The site on this cysteine-rich CPCC domain-containing protein from Bacillota posed a mixed chemical problem. Much of it was loop, including a tyrosine-rich C-terminal tail, where aromatic rings lay beside polar backbone groups. Next to the loops ran a helix carrying both hydrophobic and charged side chains. A binder had to cover the greasy surfaces while accommodating the polar groups among them.

Target sequence: MGYRCLCCGYLTLPVPDREAIGYICPVCFWENDVFLKKYTHKSACNRSLTLQEGEKNFIKFGACQERLVQYVREPKEEEIPPYYS

Starting antibody Fv: VH: EVQLVESGAEVKKPGASVKVSCKASGYTFTSYAIHWVRQAPGQRLEWMGWIGPDPDVNKYSQKFQDRVTITRDTSASTAYMELSSLRSEDTAIYYCARELRKSSSFSVAFPDPALAYWGQGTLVTVSS VL: QSALTQPASVSGSPGQSITISCTGTSSNVGYIRSASWFQQHPGKAPKLMLYDVSKRPSGVSSRFSGSKSGNTASLTISGLQAEDEADYYCSSYKYPFRLVFGGGTKLTVL

This is the structural model for those sequences.
């Protein structure tokens, strides 16, 4: 079972996000940044995008940055999170 | 009590646009996503798209992507669906629907097929 | 063609049980995930009967139950009654960030 990518929400991380130093999510191509404290803080390793911007880009284009859309893949079944109440 | 009240029936000519409104009451409008679903006479339900509590978070069915725009006005507690370049096959009842559960406050909200509350439907007739 | 396949019609007699299937196509396009079921009587808006495969919203009879096996979700209605005669739709998440409805099943109570 994978752990949740903070940008796209799919369970693609091999370890919890706080431990996934520099891991690049294969579904949205966000590079996990353990130094981010807030959803609105800029991430230098993601061209100064915030998680908020990366999320919106992913929904709109299919990758956290439009230029990266050719490198992503669809999530596997097990990477799709269940709905929690 | 949760209510979704849609705007009245519309008659349109081919090539025109229609904008249907969905006024919400009885809940915190900014906590839930709204979906639009249509049904042509005697036909199946078709999902058209959704909009999250954040109006920049939306997605459309591939079939409608080039013609549909879904928006929301939080000050009016109202969602809108606009369909352009109307054809006779767009004659249908257009429903708005609210998800059962609050959208996640976490960064990404997945659309939820648990559509618990529905508007009364808006008939849009497209005829020449 | 819908990415979720339902039989066009199902029939049963009062008191019987019936099952309506909803099968996704092979691929992420039609994969069943957290299926919902809707009942629709003529001229009315759909009503949510089940969500998350098997959960009932408040006010829905326990005669309605749901299950999933592989890529097929099933709605079972026990103790059929005349008011159960309606159209039934399944719905599921569809990657990316979309939903899909099945084609619908007309239930006739004979």
């Amino acid at each position: 079972m994978g752990y949740r990518c903070l940008c796209c929400g799919y369970l693609t991380l091999p370890v919890p996000d706080r431990e996934a130093i520099g891991y690049i999510c294969p579904v949205c191509f966000w590079e996990n940044d353990v130094f981010l404290k807030k959803y609105t803080h800029k991430s230098a390793c993601n061209r100064s995008l915030t998680l908020q911007e990366g999320e919106k880009n992913f929904i709109k284009f299919g990758a956290c940055q439009e230029r990266l859309v050719q490198y992503v893949r669809e999530p596997k079944e097990e990477e799709i999170p269940p709905y929690y109440s | 009590e949760v209510q979704l009240v849609e705007s009245g029936a519309e008659v349109k000519k081919p090539g025109a646009s229609v904008k249907v409104s969905c006024k919400a009451s009885g809940y915190t409008f900014t906590s839930y996503a709204i979906h639009w679903v249509r049904q042509a006479p005697g036909q199946r339900l078709e999902w058209m798209g959704w909009i999250g509590p954040d109006p920049d978070v939306n997605k459309y069915s591939q079939k409608f992507q080039d013609r549909v725009t879904i928006t929301r006005d939080t000050s009016a507690s109202t969602a809108y669906m606009e369909l352009s370049s109307l054809r006779s096959e767009d004659t249908a009842i257009y429903y708005c629907a609210r998800e059962l559960r609050k959208s996640s406050s976490f960064s990404v909200a997945f659309p939820d097929p648990a559509l618990a509350y529905w508007g009364q439907g808006t008939l849009v007739t497209v005829s020449s | 063609q819908s990415a979720l396949t339902q039989p066009a019609s199902v029939s049963g007699s009062p008191g019987q049980s019936i099952t309506i299937s909803c099968t996704g196509t092979s691929s992420n396009v039609g994969y069943i995930r957290s299926a919902s079921w809707f009942q629709q009587h003529p001229g009315k808006a759909p009503k949510l009967m089940l969500y998350d495969v098997s959960k009932r919203p408040s006010g829905v009879s326990s005669r309605f139950s749901g299950s999933k096996s592989g890529n097929t979700a099933s709605l079972t209605i026990s103790g059929l009654q005349a008011e159960d005669e309606a159209d039934y739709y399944c719905s599921s998440y569809k990657y990316p960030f979309r939903l899909v409805f099945g084609g619908g099943t007309k239930l006739t109570v004979l």

All structures and binding effects described here were computed, not measured. Residues are numbered sequentially along each chain, not by an antibody scheme, and binder residues are marked heavy or light. The starting design was the first running best.

## Mutant 1: heavy 101

Substituting R to K at heavy position 101, in CDR-H3, was predicted to make the antibody bind better. The arginine had rested against target S85, whereas the lysine lay against target Y84. Heavy D112 and light Y51 also reached that ring, D112 with a hydrogen bond, while heavy S107 lost its packing against target Y39. The slimmer cation may have let the tail settle among several partners. This mutant became the running best.

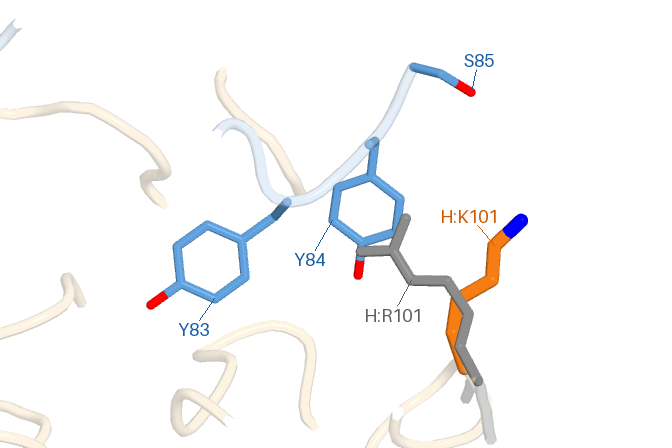
R to K at heavy 101 near target Y83, Y84 and S85, with the old side chain gray, the new one orange and target residues blue. Dashes in these pictures mark polar contacts in a single prediction; some don't hold up in repeat predictions, and the text doesn't count them.

## Mutant 2: heavy 105

Modelled binding after S to R at heavy position 105 was better than that of the running best. The CDR-H3 serine had no lasting contact, but arginine reached target Y39 and hydrogen-bonded to the backbone of target L6. Its length and donor groups plausibly explained the gain. Heavy F106 added contacts and heavy K101 bonded to the target Y83 backbone, although heavy D56 and V108 lost some packing. The substitution was carried forward.

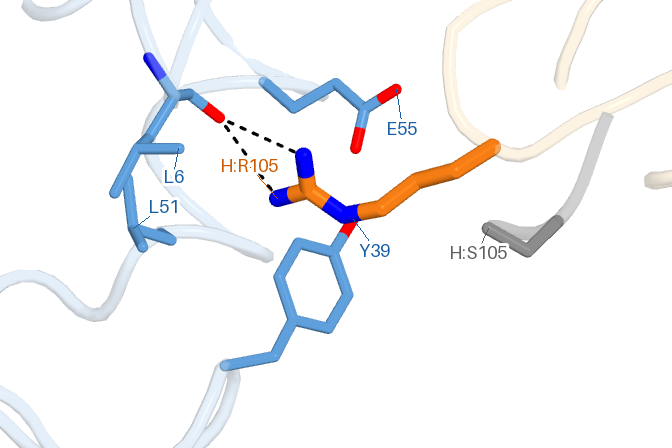
S to R at heavy 105, with target L6, Y39, L51 and E55.

## Mutant 3: heavy 55

Under P to W at heavy position 55, in CDR-H2, computed affinity did not appreciably move. Proline had made no consistent contact, while tryptophan lay against E55 and K56 on the target helix. Covering these flexible, charged side chains apparently earned little, and the running best stood.

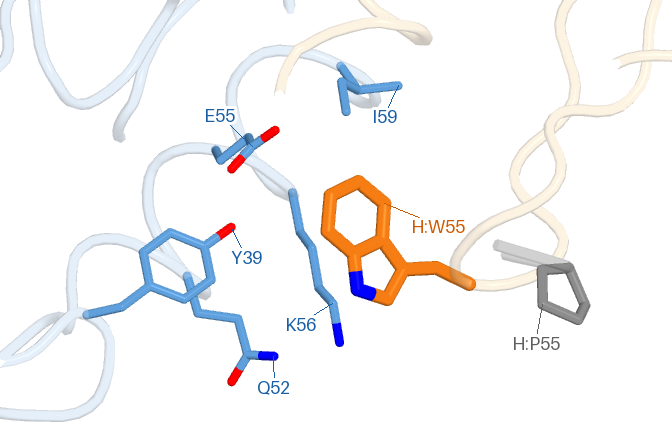
P to W at heavy 55, with target Y39, Q52, E55, K56 and I59.

## Mutant 4: heavy 111

After P to I at heavy position 111, the model showed parity with the running best. Both residues hydrogen-bonded to target Y83 through their backbone, which probably made the side chain less important. Heavy K59 lost its packing on target I59, and light Y93 its bond to target Y10, without evident cost. Proline stayed.

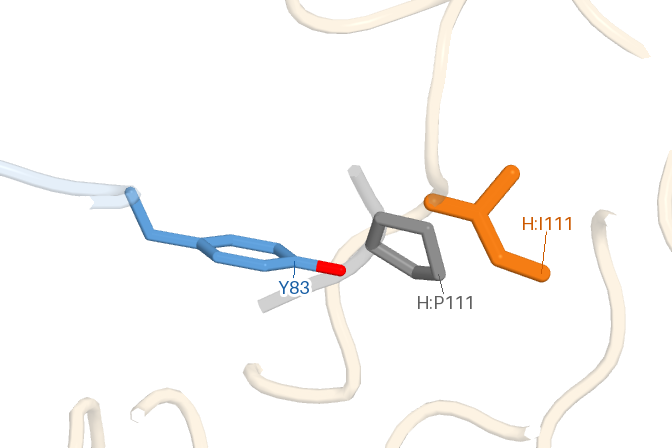
P to I at heavy 111, with target Y83.

## Mutant 5: light 97

F to Y at light position 97, in CDR-L3, greatly weakened predicted binding. The ring still touched target F58 and I59, and the hydroxyl added a hydrogen bond to the target C8 backbone. However, heavy K101 and R105 lost their bonds to the target backbone, and heavy F106 left target L6. Accommodating the hydroxyl may have disturbed CDR-H3, so that a new bond came at the expense of existing ones. The mutant was dropped.

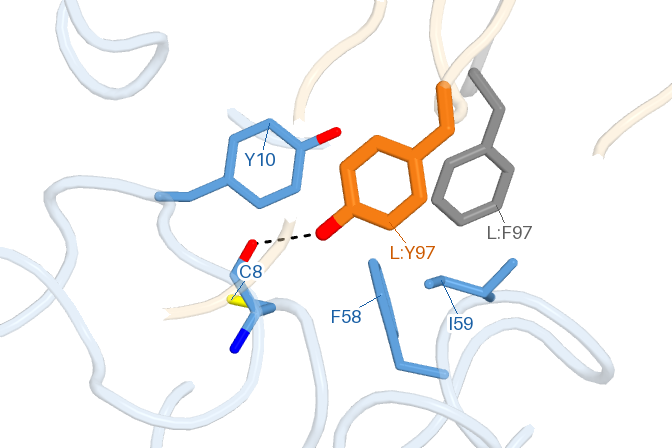
F to Y at light 97, with target C8, Y10, F58 and I59.

## Mutant 6: heavy 112

Predicted affinity for the mutant with D to E at heavy position 112 went down sharply. Aspartate had nestled against target Y83 and Y84 and hydrogen-bonded to the latter. Glutamate only grazed them, and the bond from heavy K101 to target Y83 vanished. With charge unchanged, the extra methylene seemed to misplace the carboxylate. Aspartate was retained.

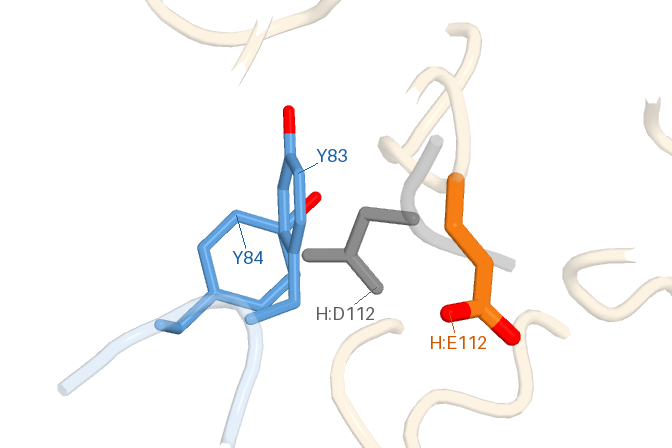
D to E at heavy 112, with target Y83 and Y84.

## Mutant 7: heavy 101 and 112

With K to Y at heavy position 101 and D to F at heavy position 112, the antibody was expected to bind worse. The pose shifted, placing the tyrosine along target Y83, Y84 and S85 and the phenylalanine against target I80 and Y83. Heavy W50 and K102 gained contacts, but the tail lost its hydrogen bonds to heavy positions 101, 111 and 112. Added rings apparently could not replace that polar network, though neither substitution could be blamed individually. Neither was kept.

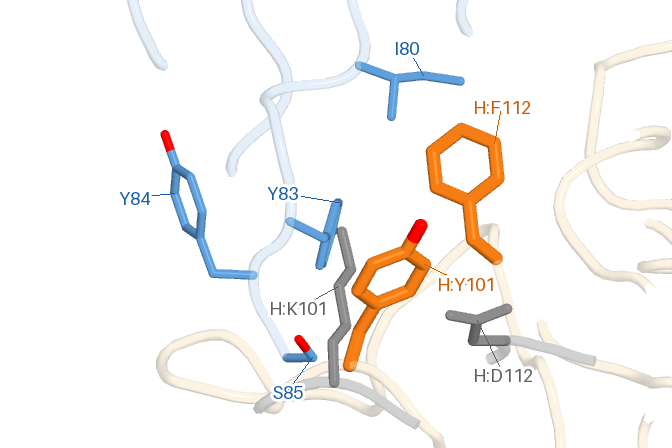
K to Y at heavy 101 and D to F at heavy 112, with target I80, Y83, Y84 and S85 and the old binder laid onto the new pose.

## Mutant 8: light 31

Computed binding after Y to R at light position 31, in CDR-L1, was on par with the running best. Tyrosine had touched target E77 and I80. Arginine formed a salt bridge with E77 but gave up I80, and heavy K59 slipped off target I59. The ion pair perhaps only repaid the lost packing, and tyrosine remained.

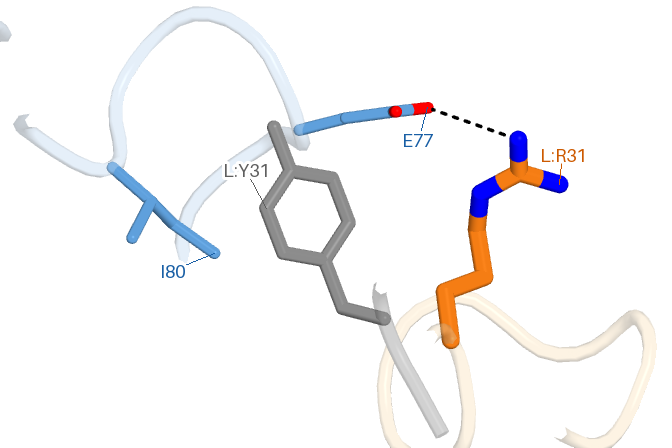
Y to R at light 31, with target E77 and I80.

## Mutant 9: light 95

Under Y to N at light position 95, modelled affinity moved downward. The CDR-L3 tyrosine had spanned target Y10, E74 and P75. Asparagine kept P75 and hydrogen-bonded to Y10, but no longer packed against Y10 or E74. Broad ring coverage seemed worth more than a small amide's bond, and the mutant was set aside.

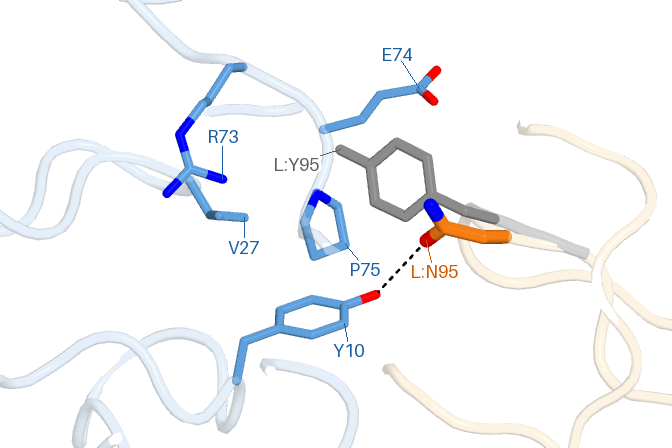
Y to N at light 95, with target Y10, V27, R73, E74 and P75.

## Mutant 10: light 51

After Y to K at light position 51, a framework site, the prediction showed a large loss in affinity. Both side chains touched target Y84, but heavy K101 lost its bond to the target Y83 backbone. A flexible cation may have supported the tail less well than a flat ring, particularly with another lysine nearby. The running best was unchanged.

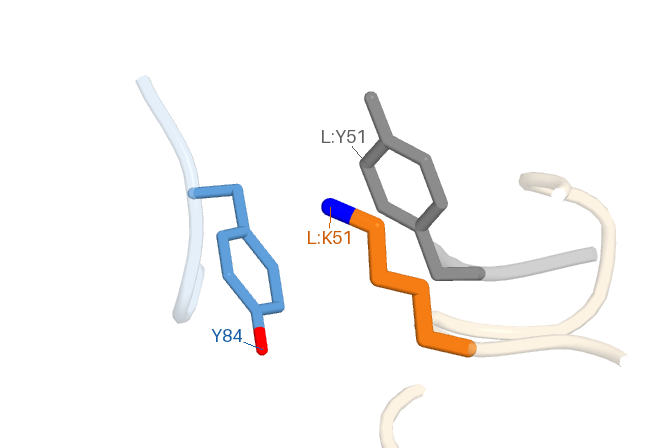
Y to K at light 51, with target Y84.

## Mutant 11: light 97

F to L at light position 97 weakened binding in the model. Leucine still met target F58 and I59, yet heavy F106 lost target L6 and G9, and heavy V108 lost target I59. Together with the tyrosine result, this suggested that phenylalanine's particular shape helped seat CDR-H3. Phenylalanine stayed.

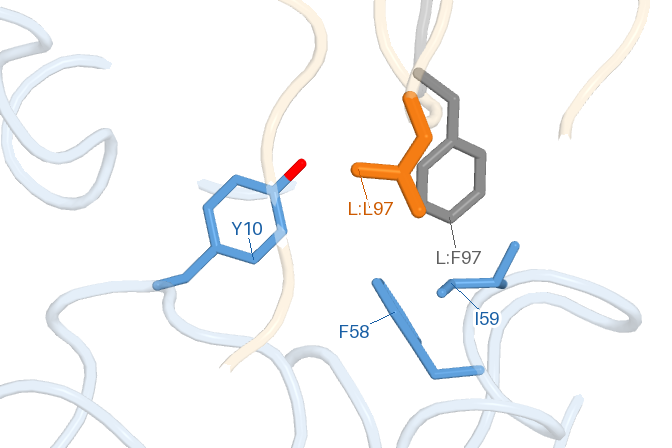
F to L at light 97, with target Y10, F58 and I59.

## Mutant 12: light 93

Predicted affinity for the mutant with Y to F at light position 93 went up. The CDR-L3 tyrosine had hydrogen-bonded to target Y10, whereas phenylalanine merely brushed target Y10 and Y83. These contacts did not explain the gain, though the hydroxyl may have cost more to remove from water than its bond returned. This mutant became the running best.

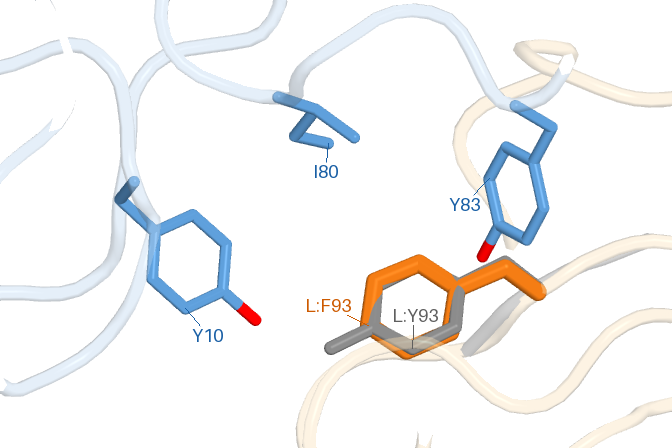
Y to F at light 93, with target Y10, I80 and Y83.

## Mutant 13: light 32

With I to V at light position 32, the antibody was predicted to bind about equally well. Neither residue in this CDR-L1 position made sustained contact with the target, so removing a methyl group presumably mattered little. Isoleucine was retained.

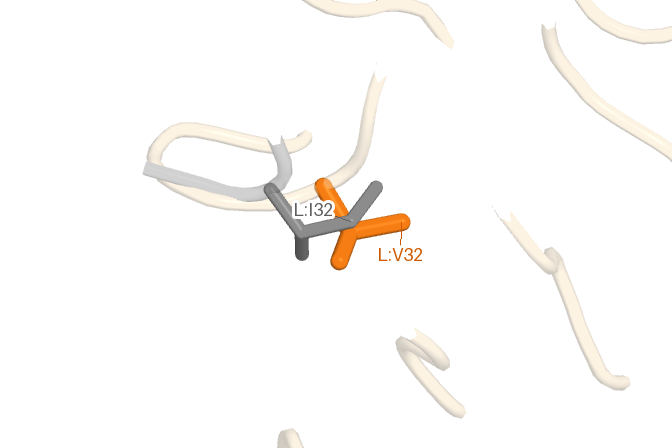
I to V at light 32, with no target residue close enough to be drawn.

## Mutant 14: heavy 55 and 109

Computed binding after P to W at heavy position 55 and A to V at heavy position 109 was better than that of the running best. Unlike proline, tryptophan covered target E55, K56 and I59. Valine pressed against target Y10, which alanine had only skimmed, and heavy F106 gained target E55. Fuller hydrophobic packing was a plausible cause. Tryptophan alone had been neutral in an earlier background, but valine was never tested alone, so the credit could not be divided. Both were carried forward.

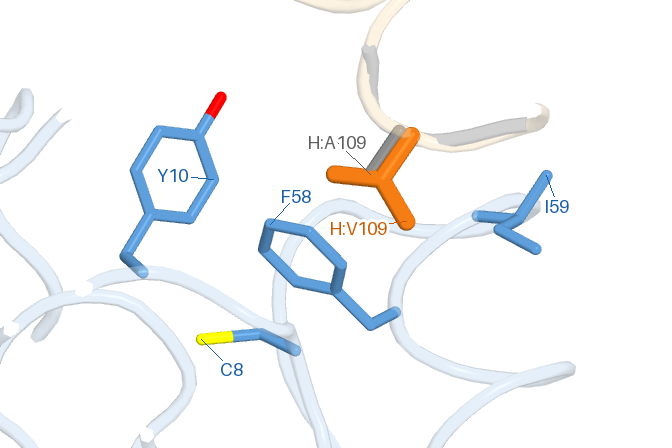
A to V at heavy 109, with target C8, Y10, F58 and I59.

## Mutant 15: heavy 106

Under F to S at heavy position 106, predicted affinity fell steeply. Phenylalanine had lain across target R4, L6, C8, G9 and E55, linking the N-terminal loop to the helix. The serine mutant could not be placed reliably, so its contacts were unknown, but the ring had probably served as an anchor. The mutant was discarded.

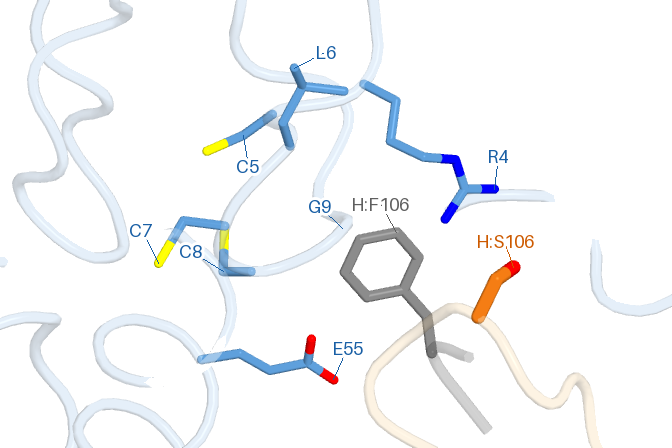
F to S at heavy 106, laid onto the earlier design's pose, with target R4, C5, L6, C7, C8, G9 and E55.

## Mutant 16: heavy 100

After L to F at heavy position 100, the model showed roughly equal affinity. Leucine had hardly reached target Y84, while phenylalanine packed against it. That tyrosine already had several partners, so another may have added little. Leucine stayed.

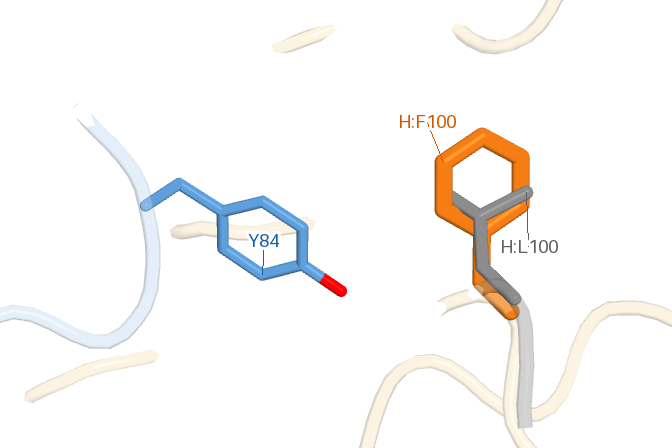
L to F at heavy 100, with target Y84.

## The final design and what the target favored

Mutant 14 was the overall best, with a confidently modelled interface and far better predicted binding than the start. It carried P to W at heavy 55, R to K at heavy 101, S to R at heavy 105, A to V at heavy 109 and Y to F at light 93.

Final sequence: VH: EVQLVESGAEVKKPGASVKVSCKASGYTFTSYAIHWVRQAPGQRLEWMGWIGPDWDVNKYSQKFQDRVTITRDTSASTAYMELSSLRSEDTAIYYCARELKKSSRFSVVFPDPALAYWGQGTLVTVSS VL: QSALTQPASVSGSPGQSITISCTGTSSNVGYIRSASWFQQHPGKAPKLMLYDVSKRPSGVSSRFSGSKSGNTASLTISGLQAEDEADYYCSSFKYPFRLVFGGGTKLTVL

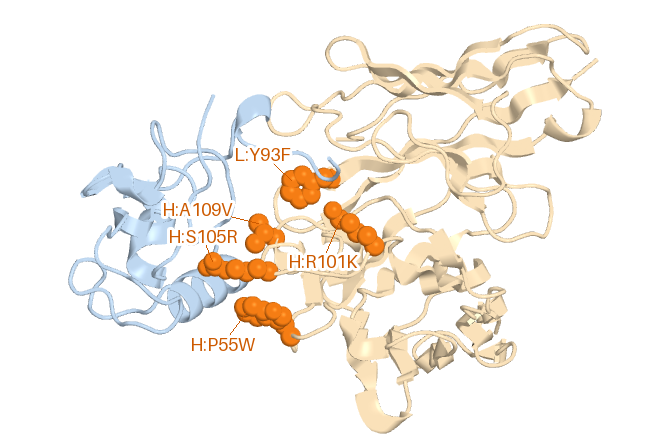
The whole final complex, with the target pale blue, the binder pale orange and side chains that differ from the start as orange spheres.

At the target's Y83 and Y84, the predictions favored a closely fitted group: lysine at heavy 101, the short aspartate at heavy 112 and an aromatic ring at light 51. Along the target's N-terminal loop, they favored a long hydrogen-bond donor at heavy 105 and phenylalanine at heavy 106. Around target Y10, they preferred tyrosine at light 95 and phenylalanine at light 93, with heavy F110, never varied, bridging to the tail. Against the helix, target F58 and I59 were best met by phenylalanine at light 97. Tryptophan at heavy 55 and valine at heavy 109 were favored as a pair.

The predictions argued against shrinking the rings at heavy 106, light 95 and light 97, lengthening heavy D112, placing lysine at light 51, or replacing both charged partners of the tail with aromatics. They also disfavored adding a hydrogen bond or salt bridge where it displaced existing contacts: here, well-fitted rings and an undisturbed network at the tail mattered more.